# A nanobody at the strands and loops of a thioesterase

A methionine on a β-strand lay at the heart of this site, with a helix on one side and loops nearby. The target was a thioesterase superfamily protein from Alphaproteobacteria, and the binder was a nanobody. All structures and binding effects described here were computed by a prediction model, not measured in a laboratory.

Target: MELHASPEGEVRFFELVIPSLTNHYGTLYGANALHLMGKAAFVCAARYARCPVVMAKADSIEFHKPFRLGEIADIRARVVFRGRSSMTVLVEVEAEDPDAGVSDMALSGRFMMVAVNADGVPTPIPNQAKPEEVTT

Starting nanobody: EVQLVESGGGLVQAGGSLRLSCAASGFTFSTDSMGWYRQAPGKQRVVVASIYPLDFTYYPDSVKGRFTISRDNAKNTVYLQMNSLKPEDTAVYYCAKIEVTRDDYEYHWGQGTQVTVSS

This is the structural model for those sequences.
Amino acid sequence: MELHASPEGEVRFFELVIPSLTNHYGTLYGANALHLMGKAAFVCAARYARCPVVMAKADSIEFHKPFRLGEIADIRARVVFRGRSSMTVLVEVEAEDPDAGVSDMALSGRFMMVAVNADGVPTPIPNQAKPEEVTT
Amino acid sequence: EVQLVESGGGLVQAGGSLRLSCAASGFTFSTDSMGWYRQAPGKQRVVVASIYPLDFTYYPDSVKGRFTISRDNAKNTVYLQMNSLKPEDTAVYYCAKIEVTRDDYEYHWGQGTQVTVSS
């Protein structure tokens, strides 16, 4: 799995759909796909905040198409809004057919992430600008 | 009007098990995170388990492998299964939720349930 970060704090990584991630029909089971999105949201928020984070809420999750065995999940996560201790992370996942080189949107979702201290208590995001919508 | 009501506490011998329950209302249970916290006398309240959307979980090292958080979305209930209990697990256990507003947050707590582990 290869992780990339952009100047705006976007993270991107790739995941090969293997048998352990698929259901008995050979497609990525929805719960496993959501798990990949959640991991991306945690990584994105943790790197953005430079402190521990928790996920408070998952919202606006859309399944556009299933992944098939052997496809590559192209996962992108970025902060689209930040508050004092909170961040909204947009995660978008494309399914790539590596033989054809064609990708389609497969999943998208929004995750409400909260910066926390060592005791799990919400704390202001270090080094942040004032709360506002974050765009690239 | 988030309401959280804990139950299942009590007295247990070291090495024993207990299962705590937290009945939740006033919010969309399946999309929100829940946690269990504990507070020993004279100490601050600390997290012992969290369950996030998509069933990600977190445990501090002090309880990892012994405690399991789970939830039943149909019953709007979160559970804490506590195994291999030790006297140092003695505390009031609280069910909690972080509510996130536009640019702030707040905790919602239950009333707590006492767990006492005798040696």

Numbering is sequential along each chain, not an antibody scheme. Initially, the nanobody's CDR1 and CDR2 loops met that methionine, target Met55, while CDR3 reached target Arg84 and Pro122. Each step made substitutions in the running best nanobody and was compared with it.

## The Met55 strand and the Pro122 loop

Step 1, Tyr52Phe + Pro53Ala + Arg102Gly + Tyr105Trp, was predicted to be deleterious. It removed a hydroxyl and a proline ring beside target Met55, stripped a loosely engaged arginine, and enlarged the ring against target Ser85 and Pro122. No reliable pose emerged to single out a cause.

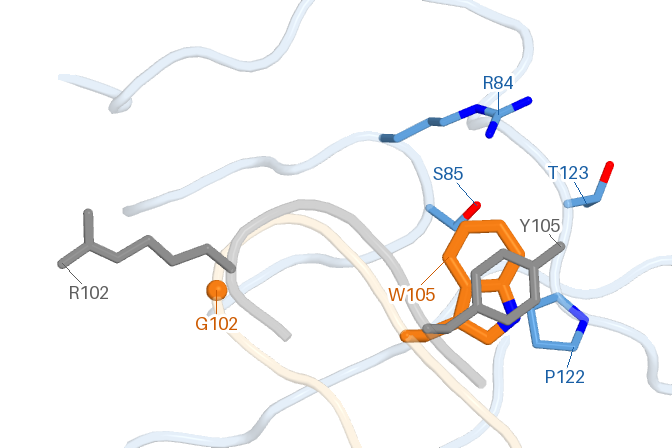
Tyr105Trp and Arg102Gly, with old side chains gray, new ones orange, and target residues including Arg84, Ser85 and Pro122 blue. The close-ups each come from a single predicted structure, whose polar contacts are dashed; the text follows the consensus of the predictions, so the two can differ.

Pro53Ala alone, in step 2, was predicted to be neutral and was not kept. The CDR2 proline had rested against target Met55, Lys57 and Ala58. Alanine reached only Ala58, and binder Ser33 lost a hydrogen bond to target Ala56, apparently at little cost.

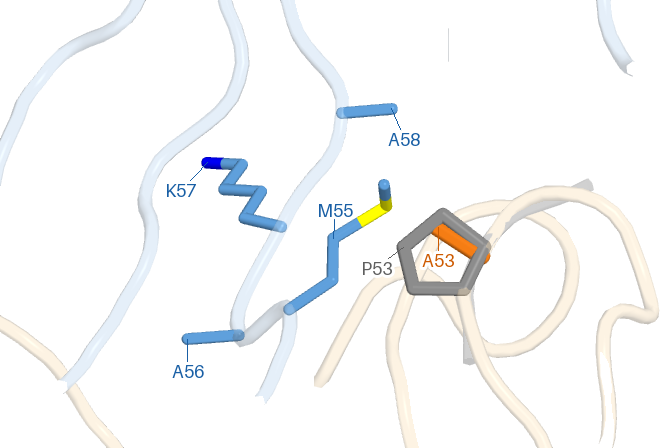
Pro53Ala beside target Met55 through Ala58.

In step 3, Ser33Asp + Tyr107Arg underperformed in silico. Binder Ser33 had hydrogen-bonded to the target backbone at Met55 and Ala56, and binder Tyr107 at Gly120. Charged groups may have suited these spots poorly, but the variant could not be placed with confidence.

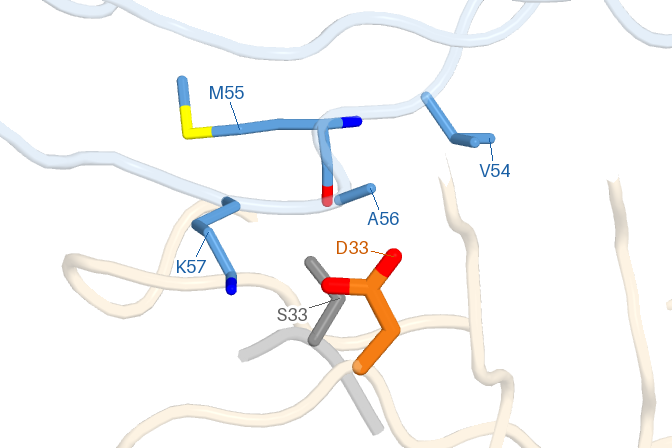
Ser33Asp beside target Val54 through Lys57.

Step 4, Tyr107Leu, was expected to give a far stronger binder and became the running best. Leucine gave up the bond to target Gly120 but stayed against Pro122. Binder framework residues Tyr37 and Val47 gained contact with Gly120, Tyr37 hydrogen-bonding to its backbone. The smaller side chain may have let the framework approach.

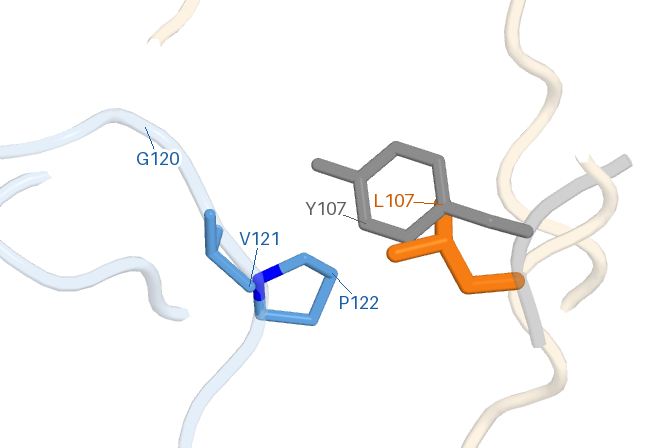
Tyr107Leu near target Gly120, Val121 and Pro122.

## CDR2 between helix and strand

Thr31Ile + Tyr52Val + Phe56Ser + Tyr105His, step 5, was predicted to be strongly deleterious, leaving no dependable pose. Binder Phe56 had covered target helix residues His35, Gly38 and Lys39, while binder Tyr52 met Phe42, Val54 and Met55. Losing both rings plausibly cost packing, though the other substitutions could have contributed.

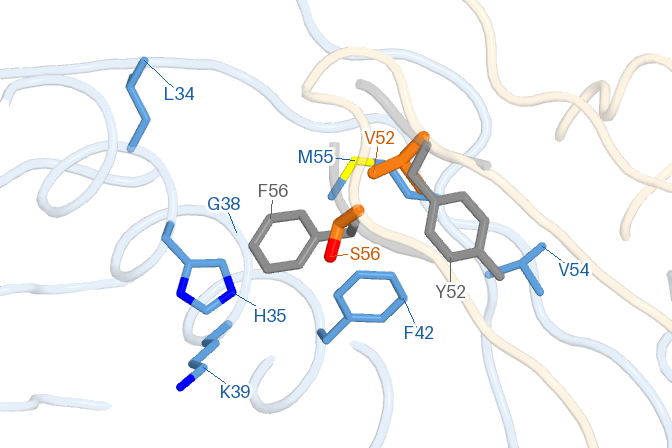
Phe56Ser and Tyr52Val, overlaid on the earlier pose, near target His35, Phe42 and Met55.

Step 6, Pro53Ala + Tyr58Phe + Tyr105Phe + Leu107Tyr, outperformed in silico and was carried forward, undoing step 4's substitution. The pose shifted. Binder Ala53 formed a backbone hydrogen bond with target Met55, while CDR1 lost bonds to that strand. Unlike proline, alanine has a backbone NH to donate, although it had not helped alone.

Binder Tyr58 had lacked a steady partner, but Phe58 met target Val54 and Gly120. Binder Phe105 kept target Pro122 and traded Ser85 for Val114 and Val116, while the restored Tyr107 only grazed Gly120. Shedding hydroxyls may have suited the nonpolar valines, but no single substitution could be credited.

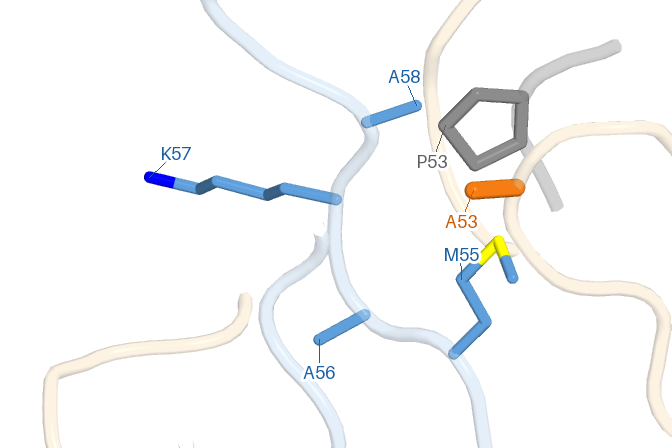
Pro53Ala with target Met55, Ala56, Lys57 and Ala58.

Step 7, Ala53Asp + Phe58Leu, was expected to yield a much weaker binder. It put a charge where alanine had fitted against target Met55 and Lys57, and removed the ring beside target Val54. Either could have hurt, and the pose was too uncertain to tell.

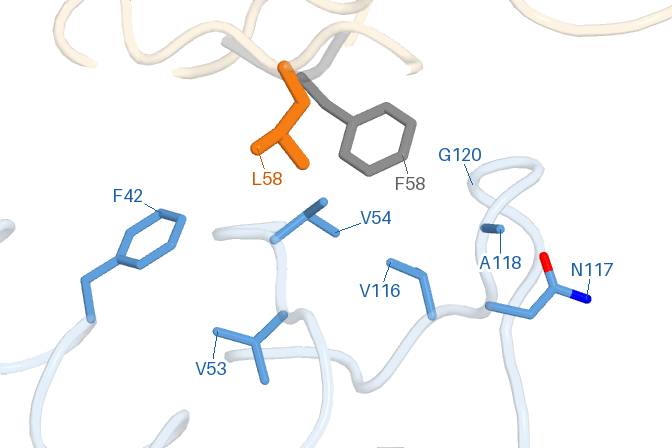
Phe58Leu, overlaid on the earlier pose, near target Val54, Val116 and Gly120.

## Around Ala56 and the Arg84 loop

Ser33Asn + Arg102Gly, step 8, was predicted to be beneficial, and both substitutions were kept. Serine had by then only brushed target Ala56, whereas the longer asparagine hydrogen-bonded to its backbone. Binder Tyr52 also gained contact with target Met55. Neither arginine nor glycine at 102 made much contact, so the gain could have reflected the new bond, a more flexible CDR3, or both.

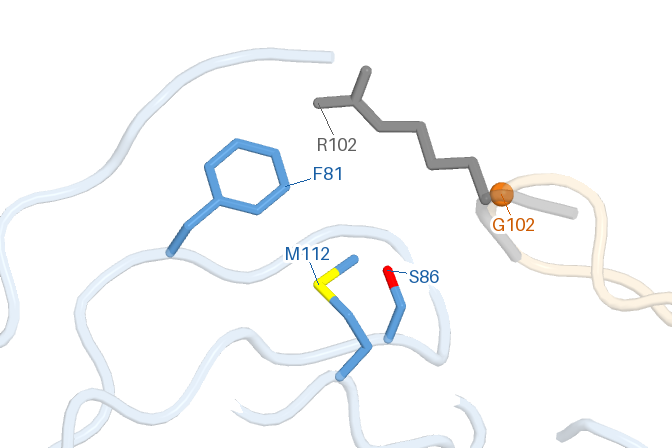
Arg102Gly near target Phe81, Ser86 and Met112.

In step 9, Ala53Phe + Leu54Tyr + Val100Leu + Asp103Thr underperformed badly in silico, with no credible pose. Larger side chains replaced those fitted against target Leu34 and the Met55 strand, possibly crowding them. Also gone was binder Asp103, which had hydrogen-bonded with target Arg84, Ser85 and Ser86.

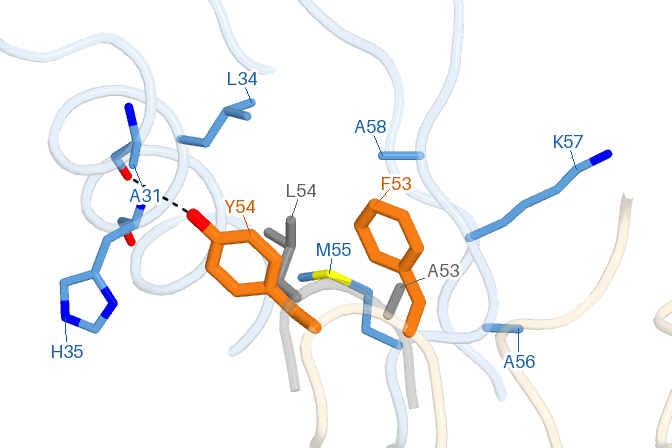
Leu54Tyr and Ala53Phe near target Leu34, His35 and Met55.

## The aromatic contacts

Step 10, Asp32Asn + Tyr52Trp + Phe56Ala + Thr101Pro, was predicted to be highly deleterious. Binder Ala56 held none of phenylalanine's helix contacts. In a shifted pose, binder Trp52 kept target Val54 but exchanged Met55 for Ala56 and Pro122, and binder Leu54 left target Leu34. Release of the helix seemed a likely cause, as binder positions 32 and 101 had no steady contacts before or after.

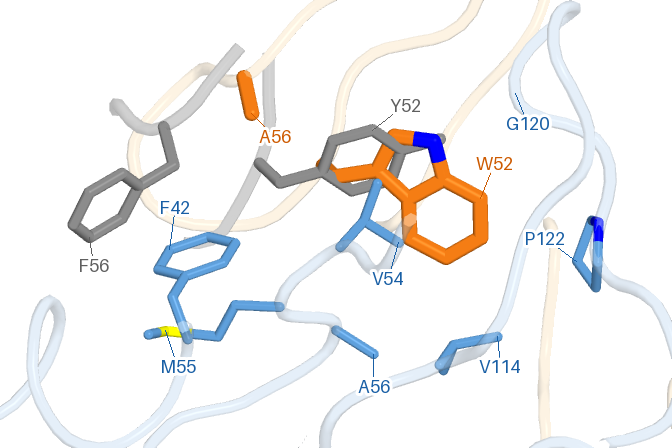
Tyr52Trp and Phe56Ala with target Phe42, Val54, Met55 and Pro122.

From Asn33Thr + Phe58Tyr + Asp103Thr + Phe105Tyr, step 11, a far weaker binder was expected. Hydroxyls returned beside the target valines, and the side chains bonding to target Ala56 and the Arg84 loop were replaced. Without a trustworthy pose, these effects could not be separated.

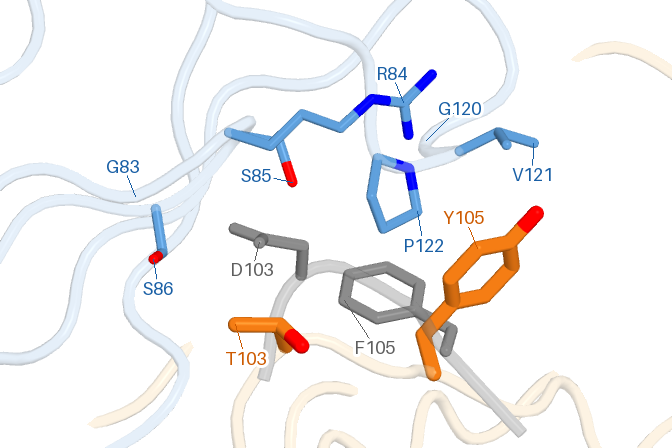
Asp103Thr and Phe105Tyr near target Arg84, Ser85, Ser86 and Pro122.

Step 12 tried Tyr52Ala alone, which underperformed by a wide margin in silico. Tyrosine had lain across target Val54 and Met55, and with only a methyl group there, the nanobody had no convincing placement. This suggested that the interface depended on the ring's packing.

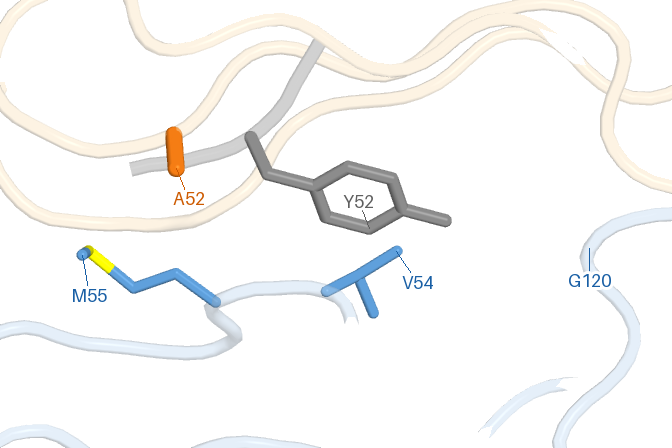
Tyr52Ala beside target Val54, Met55 and Gly120.

Tyr52Asn + Phe58Leu + Asp103Asn + Phe105Trp, step 13, was predicted to be severely deleterious. Both rings on target Val54 disappeared, the charge at the Arg84 loop was neutralized, and the ring on target Pro122 grew. The pose was unresolved, but losing binder Tyr52 might have been enough.

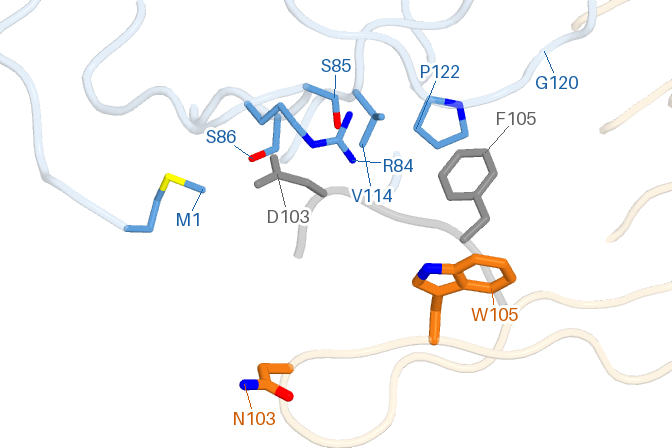
Asp103Asn and Phe105Trp, overlaid on the earlier pose, near target Arg84, Ser85, Val114 and Pro122.

In step 14, Asn33Thr + Tyr52Val + Phe56Trp + Phe58Leu was expected to make a much weaker binder. The CDR2 replacements were hydrophobic, but smaller over target Val54 and larger against the helix. No firm pose resulted, hinting that shape mattered as well as greasiness, though the loss of binder Asn33 clouded that reading.

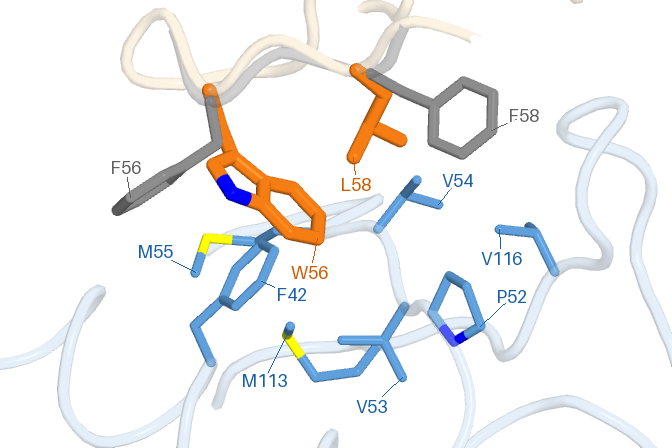
Phe56Trp and Phe58Leu, overlaid on the earlier pose, near target Phe42, Val54, Met55 and Val116.

## The Val114 and Val116 surface

Step 15, Asn33Gln + Phe105Pro, sharply underperformed in silico and gave no reliable arrangement. Glutamine lengthened the amide that had reached target Ala56. Proline removed the aromatic cover over target Val114, Val116 and Pro122, and may also have bent CDR3.

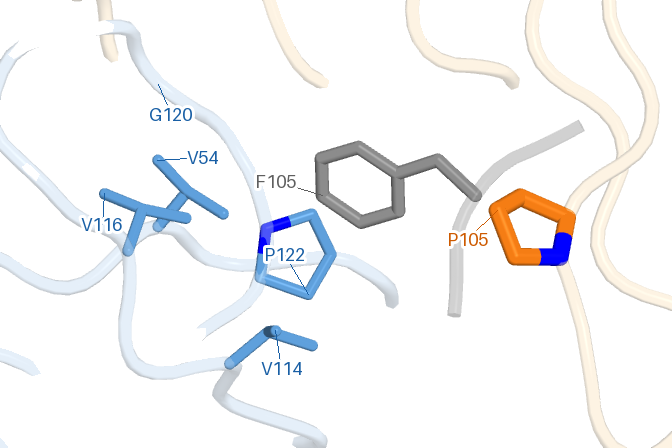
Phe105Pro, overlaid on the earlier pose, near target Val114, Val116 and Pro122.

Phe56Gln + Phe58Tyr + Asp103Gln + Phe105Ile, step 16, was predicted to be strongly deleterious. As the pose shifted, binder Gln56 bonded to the backbone of target Val53 but kept only Phe42 on the helix. Binder Gln103 lost the bonds to target Ser85 and Ser86, and Ile105 missed target Val116. Binder Tyr58 retained phenylalanine's partners, making the other substitutions likelier causes.

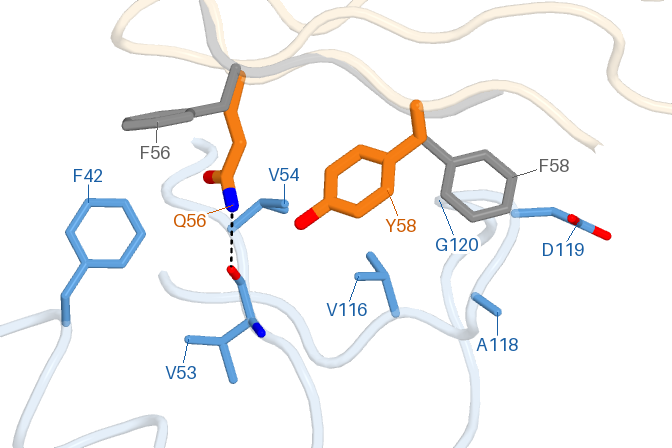
Phe58Tyr and Phe56Gln, with the old binder overlaid on the new pose, near target Phe42, Val53, Val54 and Val116.

## The whole interface

The best design came from step 8 and was expected to be a far stronger binder than the start. It carried Ser33Asn + Pro53Ala + Tyr58Phe + Arg102Gly + Tyr105Phe, and its interface was predicted with confidence.

Final nanobody: EVQLVESGGGLVQAGGSLRLSCAASGFTFSTDNMGWYRQAPGKQRVVVASIYALDFTFYPDSVKGRFTISRDNAKNTVYLQMNSLKPEDTAVYYCAKIEVTGDDFEYHWGQGTQVTVSS

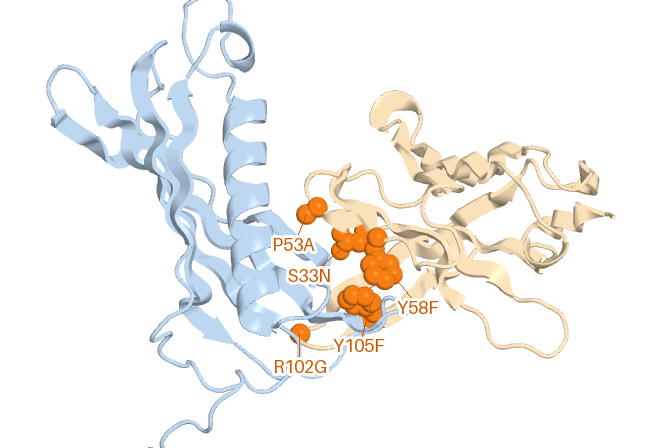
The final complex, with the target pale blue, the binder pale orange, and side chains that differ from the start as orange spheres.

The predictions favored a hydrophobic CDR2 around target Met55: tyrosine at binder position 52, leucine at 54 and phenylalanine at 56 against the helix, and phenylalanine at 58 over the valines. Along the strand, they favored a small residue at binder position 53 and asparagine at 33, both bonding to the target backbone. In CDR3, the preferred design used Asp103 to hydrogen-bond with the target's Arg84 loop, Asp104 for a salt bridge to Arg84, and Phe105 to cover target Val114, Val116 and Pro122.

The clearest thing to avoid was cutting back binder Tyr52, the only predicted loss traced to a single substitution. Evidence from combinations also argued against charge or bulk at binder position 53, removing the rings at 56, 58 or 105, and replacing Asp103.